Q: A threonine, the first of three in a row along a strand, marks the site on this target, a molybdopterin oxidoreductase from the Terrabacteria group.

The target's sequence is: MEKMLVCIQCPQGCKLTVSHSGEGVSVTGNKCPRGASYAQQELINPCRTLTTTVRTAFVDFPLLPVRTLGEIPLKSVFGAMGEISRLVVKKRLRPGDVVLEKLYNTDVALIATDDMTMGEKYAKGSEDYGRDGILS

The starting minibinder, 66 residues long, is: MRMREEDFTPEALERRFGKEGARAFFKALEEALERGLNFGFDVEQGSFDPPPEAMVEAVREWRRRR

Here is the predicted structure of the unmutated complex.
């Protein structure tokens, strides 16, 4: 099988052709060794960051933006999305707070990228901690 | 089933997730676009790398409505 990629290792954006045969993997179209290495990595074990949302227990904040803290194997993305779809965040989180220490089958954490505490004065009467650092 | 272009309008997402849920969706998508990251939609789908043009246009439309 043959695939076409665009190299992201430099501004040139070389169009790479990656061929998979019974003997292995070959790469053409790269103008430097980094393009060939990139193409081989993308064929064997492509990795990506993942940005998505997760459900929360809060009516005023039903979904929370999250992302991986690092890259996960592309082959793990579907399973990771399955695990995220089964989560419900039950605490008010701030950007950088960890939602999961270990996402799916990876060693990569899932972190919050939005602040669930900035609208506390508009919350619907749930018990909560009030507004950290705003009042004194 | 996969989401289609009409599924990404601000109106469609507000209908599905409510106004606050749609806001979270567009904030996550906006961050992915700004950082060049893979974007996933957690309910039925895998991920998008890069996000399709329909999602880019939906973010622009949502921004205009803010």
């Amino acid at each position: 099988m043959e695939k076409m990629l665009v190299c992201i290792q430099c501004p040139q954006g070389c169009k790479l052709t990656v061929s998979h045969s019974g003997e292995g993997v070959s790469v053409t179209g790269n103008k430097c060794p980094r393009g060939a290495s990139y193409a081989q990595q993308e064929l064997i074990n492509p990795c990506r960051t993942l940005t998505t949302t997760v459900r929360t227990a809060f009516v005023d904040f039903p979904l929370l933006p999250v992302r991986t803290l690092g890259e996960i194997p592309l082959k793990s993305v579907f399973g990771a999305m399955g695990e995220i779809s089964r989560l419900v965040v039950k605490k008010r989180l701030r950007p950088g707070d960890v939602v999961l220490e270990k996402l799916y089958n990876t060693d990569v954490a899932l972190i919050a990228t939005d602040d669930m505490t900035m609208g506390e004065k508009y919350a619907k009467g749930s018990e909560d901690y009030g507004r950290d650092g705003i009042l004194s | 089933m996969r989401m289609r272009e009409e599924d990404f309008t601000p109106e469609a997402l507000e209908r599905r997730f409510g106004k606050e849920g749609a806001r979270a969706f567009f904030k996550a998508l906006e961050e992915a676009l700004e950082r060049g990251l893979n974007f996933g939609f957690d309910v039925e789908q895998g991920s998008f790398d890069p996000p399709p043009e329909a999602m880019v246009e939906a973010v622009r439309e949502w921004r205009r409505r803010r």

What is the evidence on each replacement?

A: Structures and outcomes alike are computed, from predicted complexes assessed at their interface, and none is measured. Each variant is made from the best design so far, the incumbent, and compared with it. The first incumbent is the starting design, which has no reliable placement on the target.

Q: True or false: A to S at position 24 weakens predicted binding.

A: False, it is predicted to bind more strongly and becomes the incumbent. The binder now settles onto the target, with S24, in its second helix, hydrogen bonding to the backbone of target L63 and resting against L63 and P65. Serine is essentially alanine with a hydroxyl, which probably anchors the helix while adding little bulk.

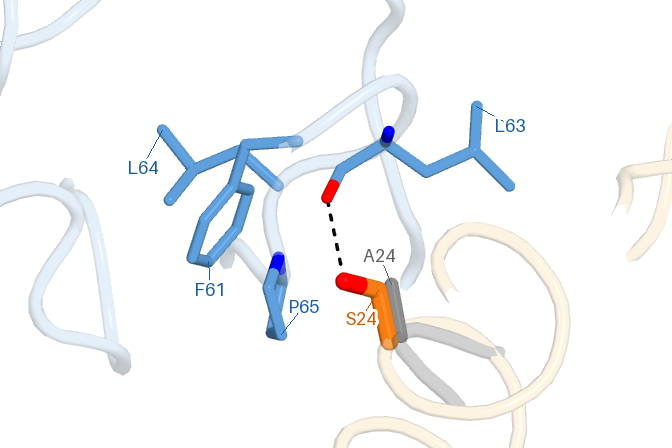
A to S at position 24, with the old side chain in gray, the new one in orange and target F61, L63, L64 and P65 in blue. Dashes in these pictures mark polar contacts in a single prediction; some don't hold up in repeat predictions, and the text doesn't count them.

Q: Where does S to A at position 24, with F to L at position 26, stand against the incumbent?

A: Behind it in predicted binding, so neither replacement is kept. The placement becomes uncertain again. Binder F26, also in the second helix, has no lasting contact with the target, so losing the S24 hydroxyl is the likelier cause, though both change together.

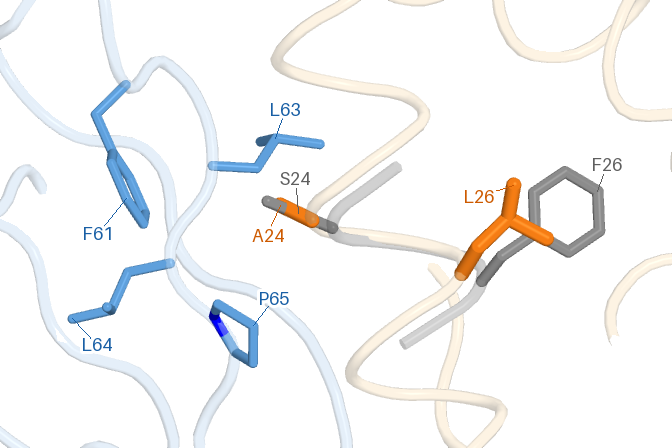
S to A at position 24 and F to L at position 26, with target F61, L63, L64 and P65.

Q: What is the impact of V to N at position 43?

A: Predicted binding strength falls sharply. V43, in the binder's first strand, lies against target M81, whereas the asparagine variant finds no dependable position. A polar amide is presumably a poor partner for that greasy methionine.

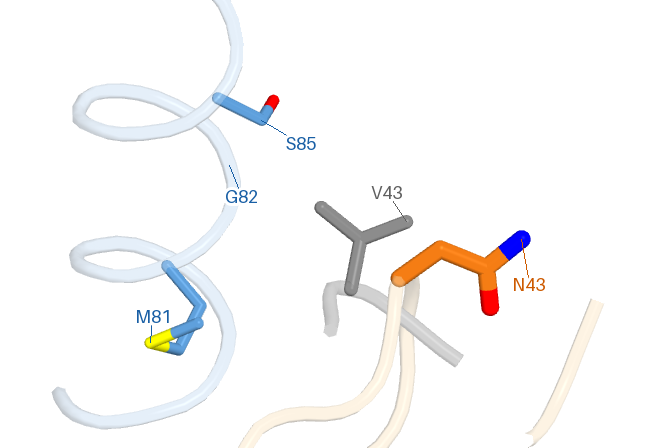
V to N at position 43, overlaid on the earlier pose, with target M81, G82 and S85.

Q: Is binding worse or better with L to D at position 37?

A: Better, by prediction, and D37 is carried forward. Leucine in this binder loop leans on target T49. Aspartate keeps that contact and adds a hydrogen bond to target T51, suggesting that this hydroxyl-rich strand welcomes a polar partner.

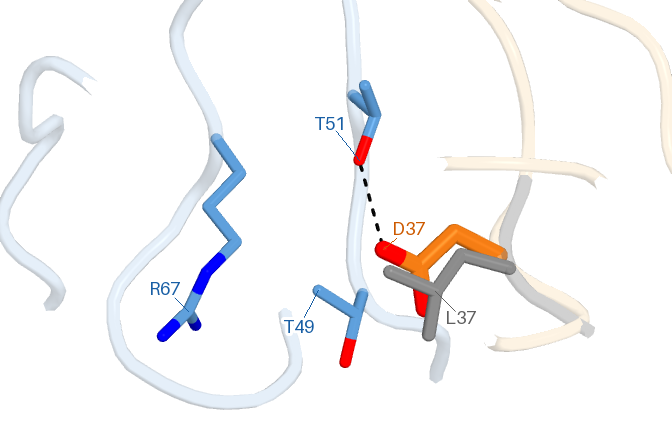
L to D at position 37, with target T49, T51 and R67.

Q: True or false: combining K to L at position 27, A to L at position 28, N to E at position 38 and F to V at position 41 weakens binding.

A: True, predicted binding is much weaker, with no clear docking. In the incumbent's second helix, K27 forms a salt bridge with target D114 and A28 sits against target P65. Its loop residue N38 contacts target R48 and L50 and pairs backbones with T49 and T51, while its strand residue F41 grazes target T52 and M81. Lost charge pairing or crowding could contribute, but no single replacement can be blamed.

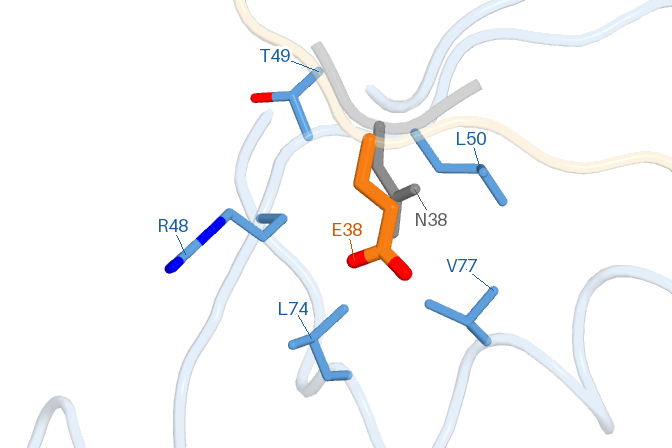
N to E at position 38, overlaid on the earlier pose, with target R48, T49 and L50.

Q: Where does F to M at position 39 leave the binder?

A: Far behind the incumbent in modelled binding. F39, in the binder's first strand, only brushes target L50, T51 and T52, yet the methionine variant cannot be placed reliably. Such faint contacts do not explain so large a loss.

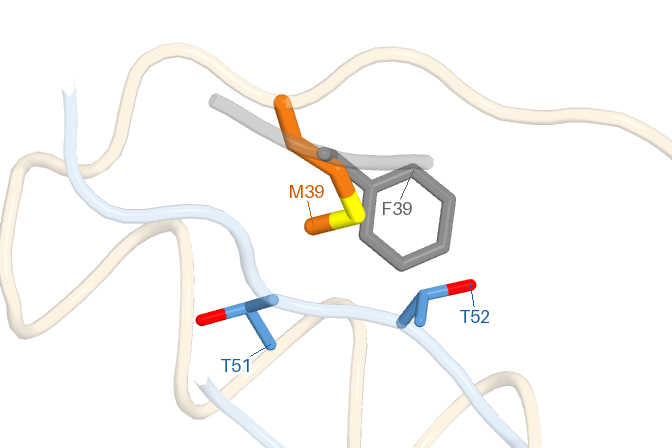
F to M at position 39, overlaid on the earlier pose, with target T51 and T52.

Q: Identify the impact of S to L at position 47.

A: Computed binding strength drops steeply, and serine stays. In the binder's second strand, S47 just reaches target V77, while leucine lies against both V77 and F78. That looks like a good hydrophobic match, so these contacts leave the result unexplained.

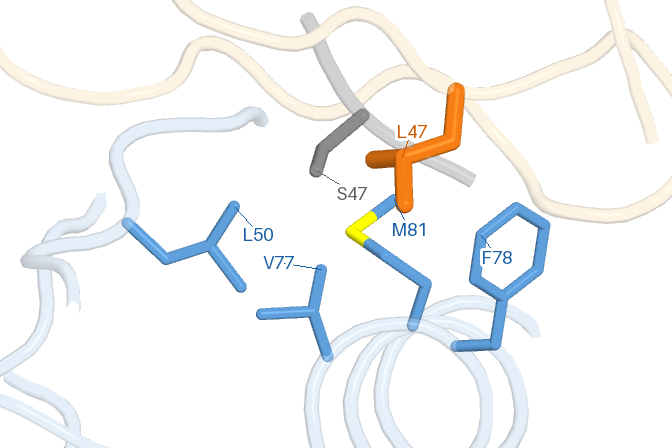
S to L at position 47, with target L50, V77, F78 and M81.

Q: Is binding worse or better with G to S at position 40?

A: Worse, as modelled. The backbone of G40, in the binder's first strand, hydrogen bonds to target T52 and to the backbone of T51. Serine preserves those bonds and adds contact with target M81, so no lost contact accounts for the decline. Glycine's small size or backbone freedom may suit the strand pairing.

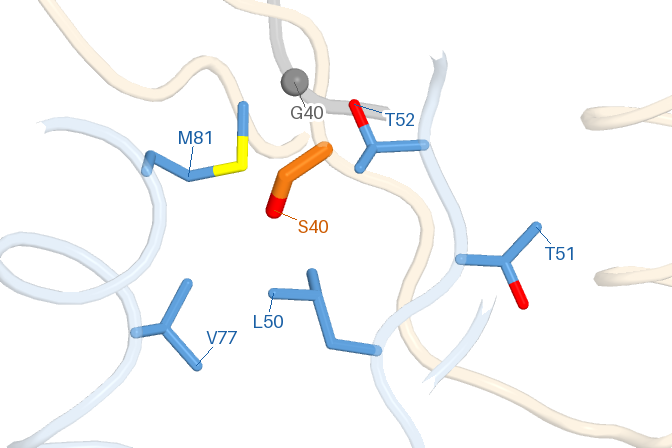
G to S at position 40, with target T51, T52 and M81.

Q: True or false: G to A at position 21, with D to K at position 49, makes a weaker binder.

A: True, it is expected to be far weaker, and its placement is unresolved. G21, in the binder's second helix, skims target P62 and L63, and its loop residue D49 forms a salt bridge with target R48. Lysine would put like charges together and alanine might crowd the helix, but their effects are not separated here.

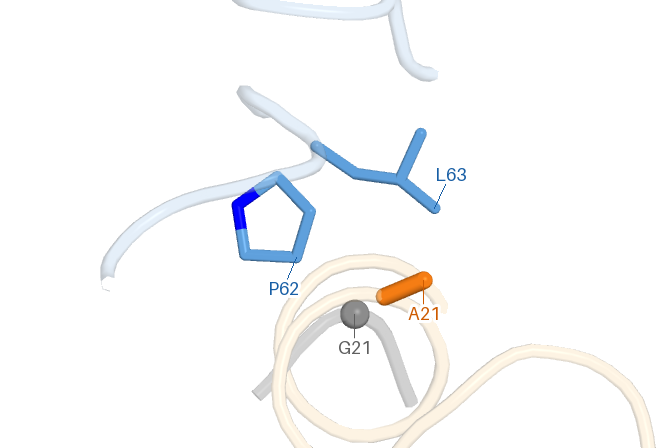
G to A at position 21, overlaid on the earlier pose, with target P62 and L63.

Q: Where does G to M at position 21 stand?

A: Far behind the incumbent in predicted binding. Glycine's light contact with target P62 and L63 gives way to an uncertain arrangement. There may be little room for a side chain here, which would also fit the alanine variant.

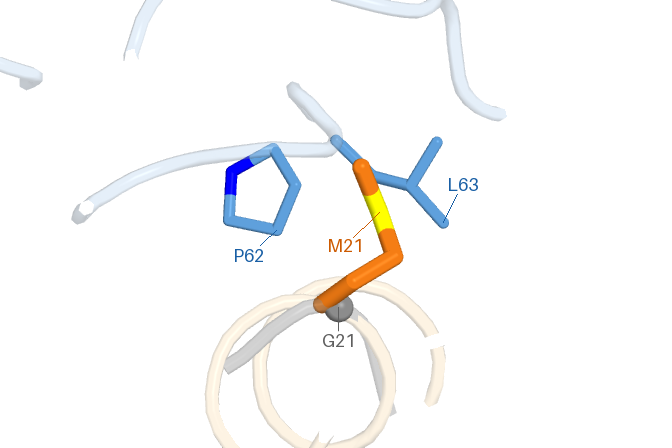
G to M at position 21, overlaid on the earlier pose, with target P62 and L63.

Q: What does F to H at position 39 do to binding strength?

A: It decreases greatly in the prediction. Where phenylalanine brushes target L50, T51 and T52, histidine rests against target R48 and L74. A more polar ring may suit this part of the binder's strand poorly, although the contacts alone do not show why.

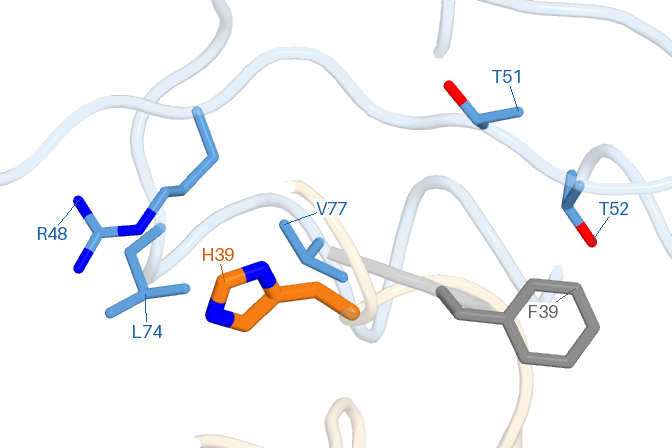
F to H at position 39, with target R48, T51, T52 and L74.

Q: Is binding worse or better with F to L at position 17, S to Q at position 24, F to E at position 41 and S to T at position 47?

A: Much worse, by prediction, with no settled complex. In the incumbent, F17 of the first helix lies on target L63, S24 bonds to that residue's backbone, F41 grazes target T52 and M81, and S47 just reaches target V77. Glutamine may be too long to replace serine's bond, and glutamate may sit badly near methionine, but neither is tested alone.

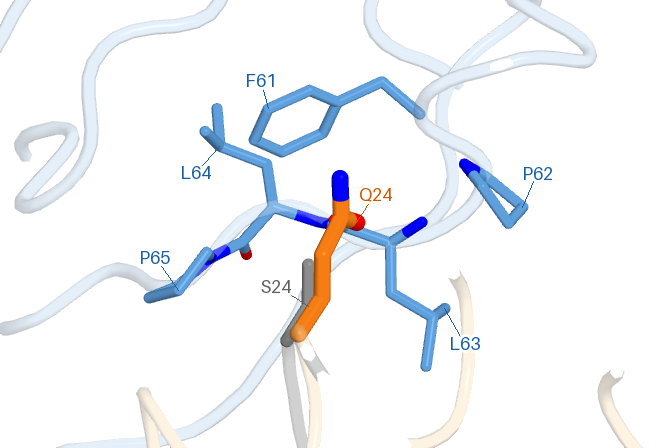
S to Q at position 24, overlaid on the earlier pose, with target P62, L63 and P65.

Q: True or false: F to N at position 25, with D to Y at position 37, weakens binding.

A: True, modelled binding is far weaker and the docking is unreliable. Binder F25, in the second helix, lightly meets target T53, while binder D37 touches target T49 and hydrogen bonds to T51. Asparagine could unsettle the helix, or tyrosine could be too bulky for the loop's niche.

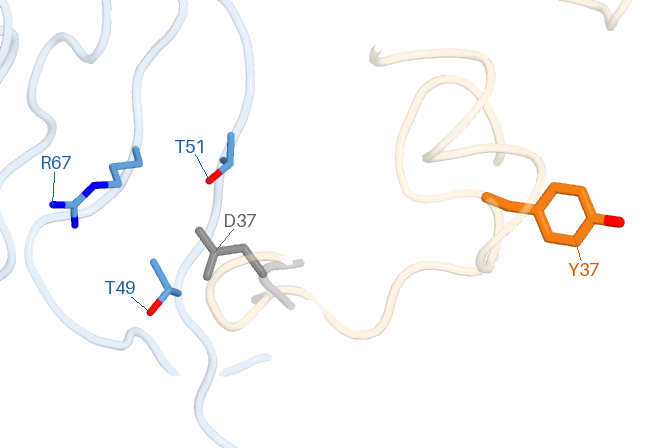
D to Y at position 37, overlaid on the earlier pose, with target T49, T51 and R67.

Q: How does K to E at position 27 compare with the incumbent?

A: It falls far behind in expected binding and has no dependable placement. Binder K27 lies against target D114 in a salt bridge. Glutamate would turn that attraction into repulsion, a reading consistent with the earlier variant that carries an uncharged leucine here.

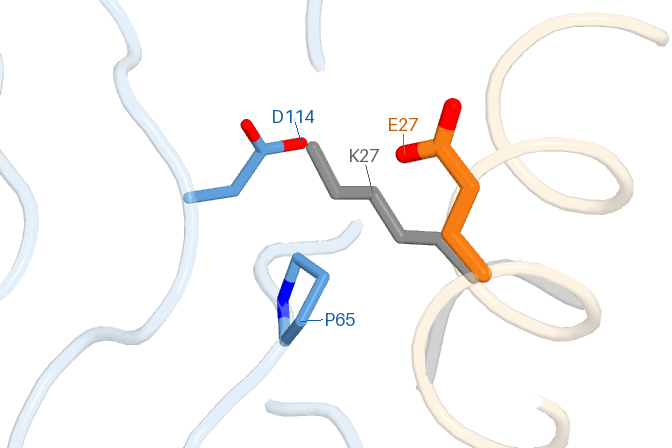
K to E at position 27, overlaid on the earlier pose, with target P65 and D114.

Q: Identify the joint impact of F to I at position 25, F to L at position 26, E to K at position 31 and F to M at position 39.

A: Predicted binding strength increases greatly, and all four replacements enter the incumbent. In the binder's second helix, I25 nestles against target L63, where phenylalanine only skims T53, and position 26 still has no lasting target contact. K31, in the same helix, trades glutamate's hydrogen bond to target T113 for contact with T113 and D114, whose negative charge may favor lysine. Binder M39 brushes target R48, T49 and T51 instead of L50, T51 and T52.

Because M39 alone is a large setback, its effect evidently depends on the surrounding sequence. Replacing three phenylalanines might let the binder repack, but no replacement earns individual credit.

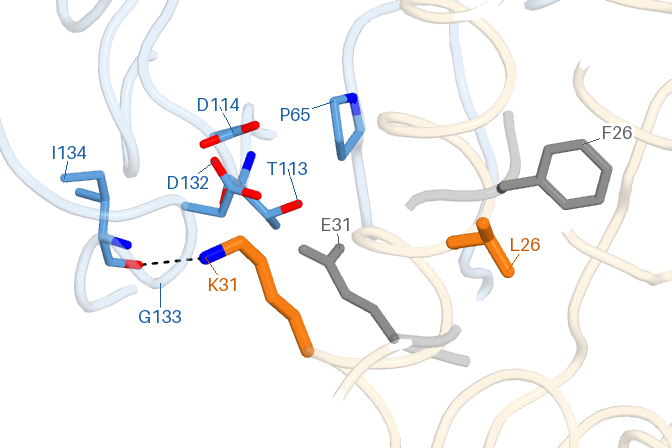
E to K at position 31 and F to L at position 26, with target P65, T113 and D114.

Q: Is binding worse or better with S to L at position 47 and E to P at position 53?

A: Better, as predicted, and both are kept. Binder S47 has no lasting target contact in this incumbent, whereas L47 settles against the hydrophobic V77, F78 and M81 of the target. Position 53, in the binder's third helix, makes no persistent contact before or after. Elsewhere, binder M39 now rests on target T49 and binder D42 gains packing and a hydrogen bond with target T52, while binder K31 loses contact with target D114.

Leucine alone fares much worse in the earlier design, so the intervening replacements or the proline may help accommodate it.

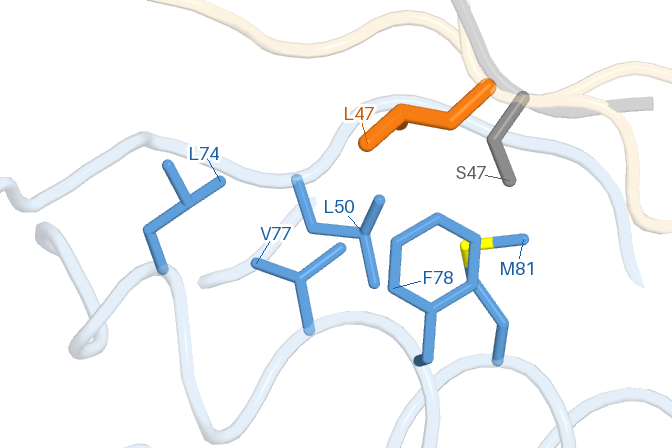
S to L at position 47, with target L50, L74, V77, F78 and M81.

Q: Which design is best overall?

A: This last variant, whose predicted binding is far better than the start's and whose modelled interface is well defined. It carries S24, I25, L26, K31, D37, M39, L47 and P53.

Its sequence is: MRMREEDFTPEALERRFGKEGARSILKALEKALERGDNMGFDVEQGLFDPPPPAMVEAVREWRRRR

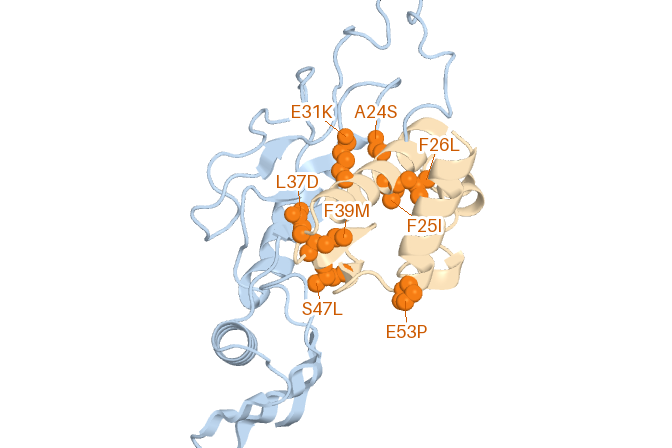
The whole final complex, with the target in pale blue, the binder in pale orange and side chains that differ from the start as orange spheres.

Q: What does this target want from a binder?

A: The predictions favor a helix laid along target L63 and P65, with a small hydrogen-bonding serine at binder position 24 and nonpolar contacts from I25 and A28. They also favor backbone pairing with the target's threonine-rich strand through binder N38, G40 and D42. Aspartate is preferred to leucine at binder position 37, although its bond to target T51 is absent from the final complex. Complementary charges flank these contacts, with binder K27 meeting target D114 and binder D49 meeting target R48.

The predictions disfavor bulk at binder position 21, a negative charge at 27, histidine at 39, serine at 40 and asparagine at 43. Leucine at 47 can cover target V77, F78 and M81, but like methionine at 39, it is favored only in combination with other replacements, so extra hydrophobic contact needs judging in the design that carries it.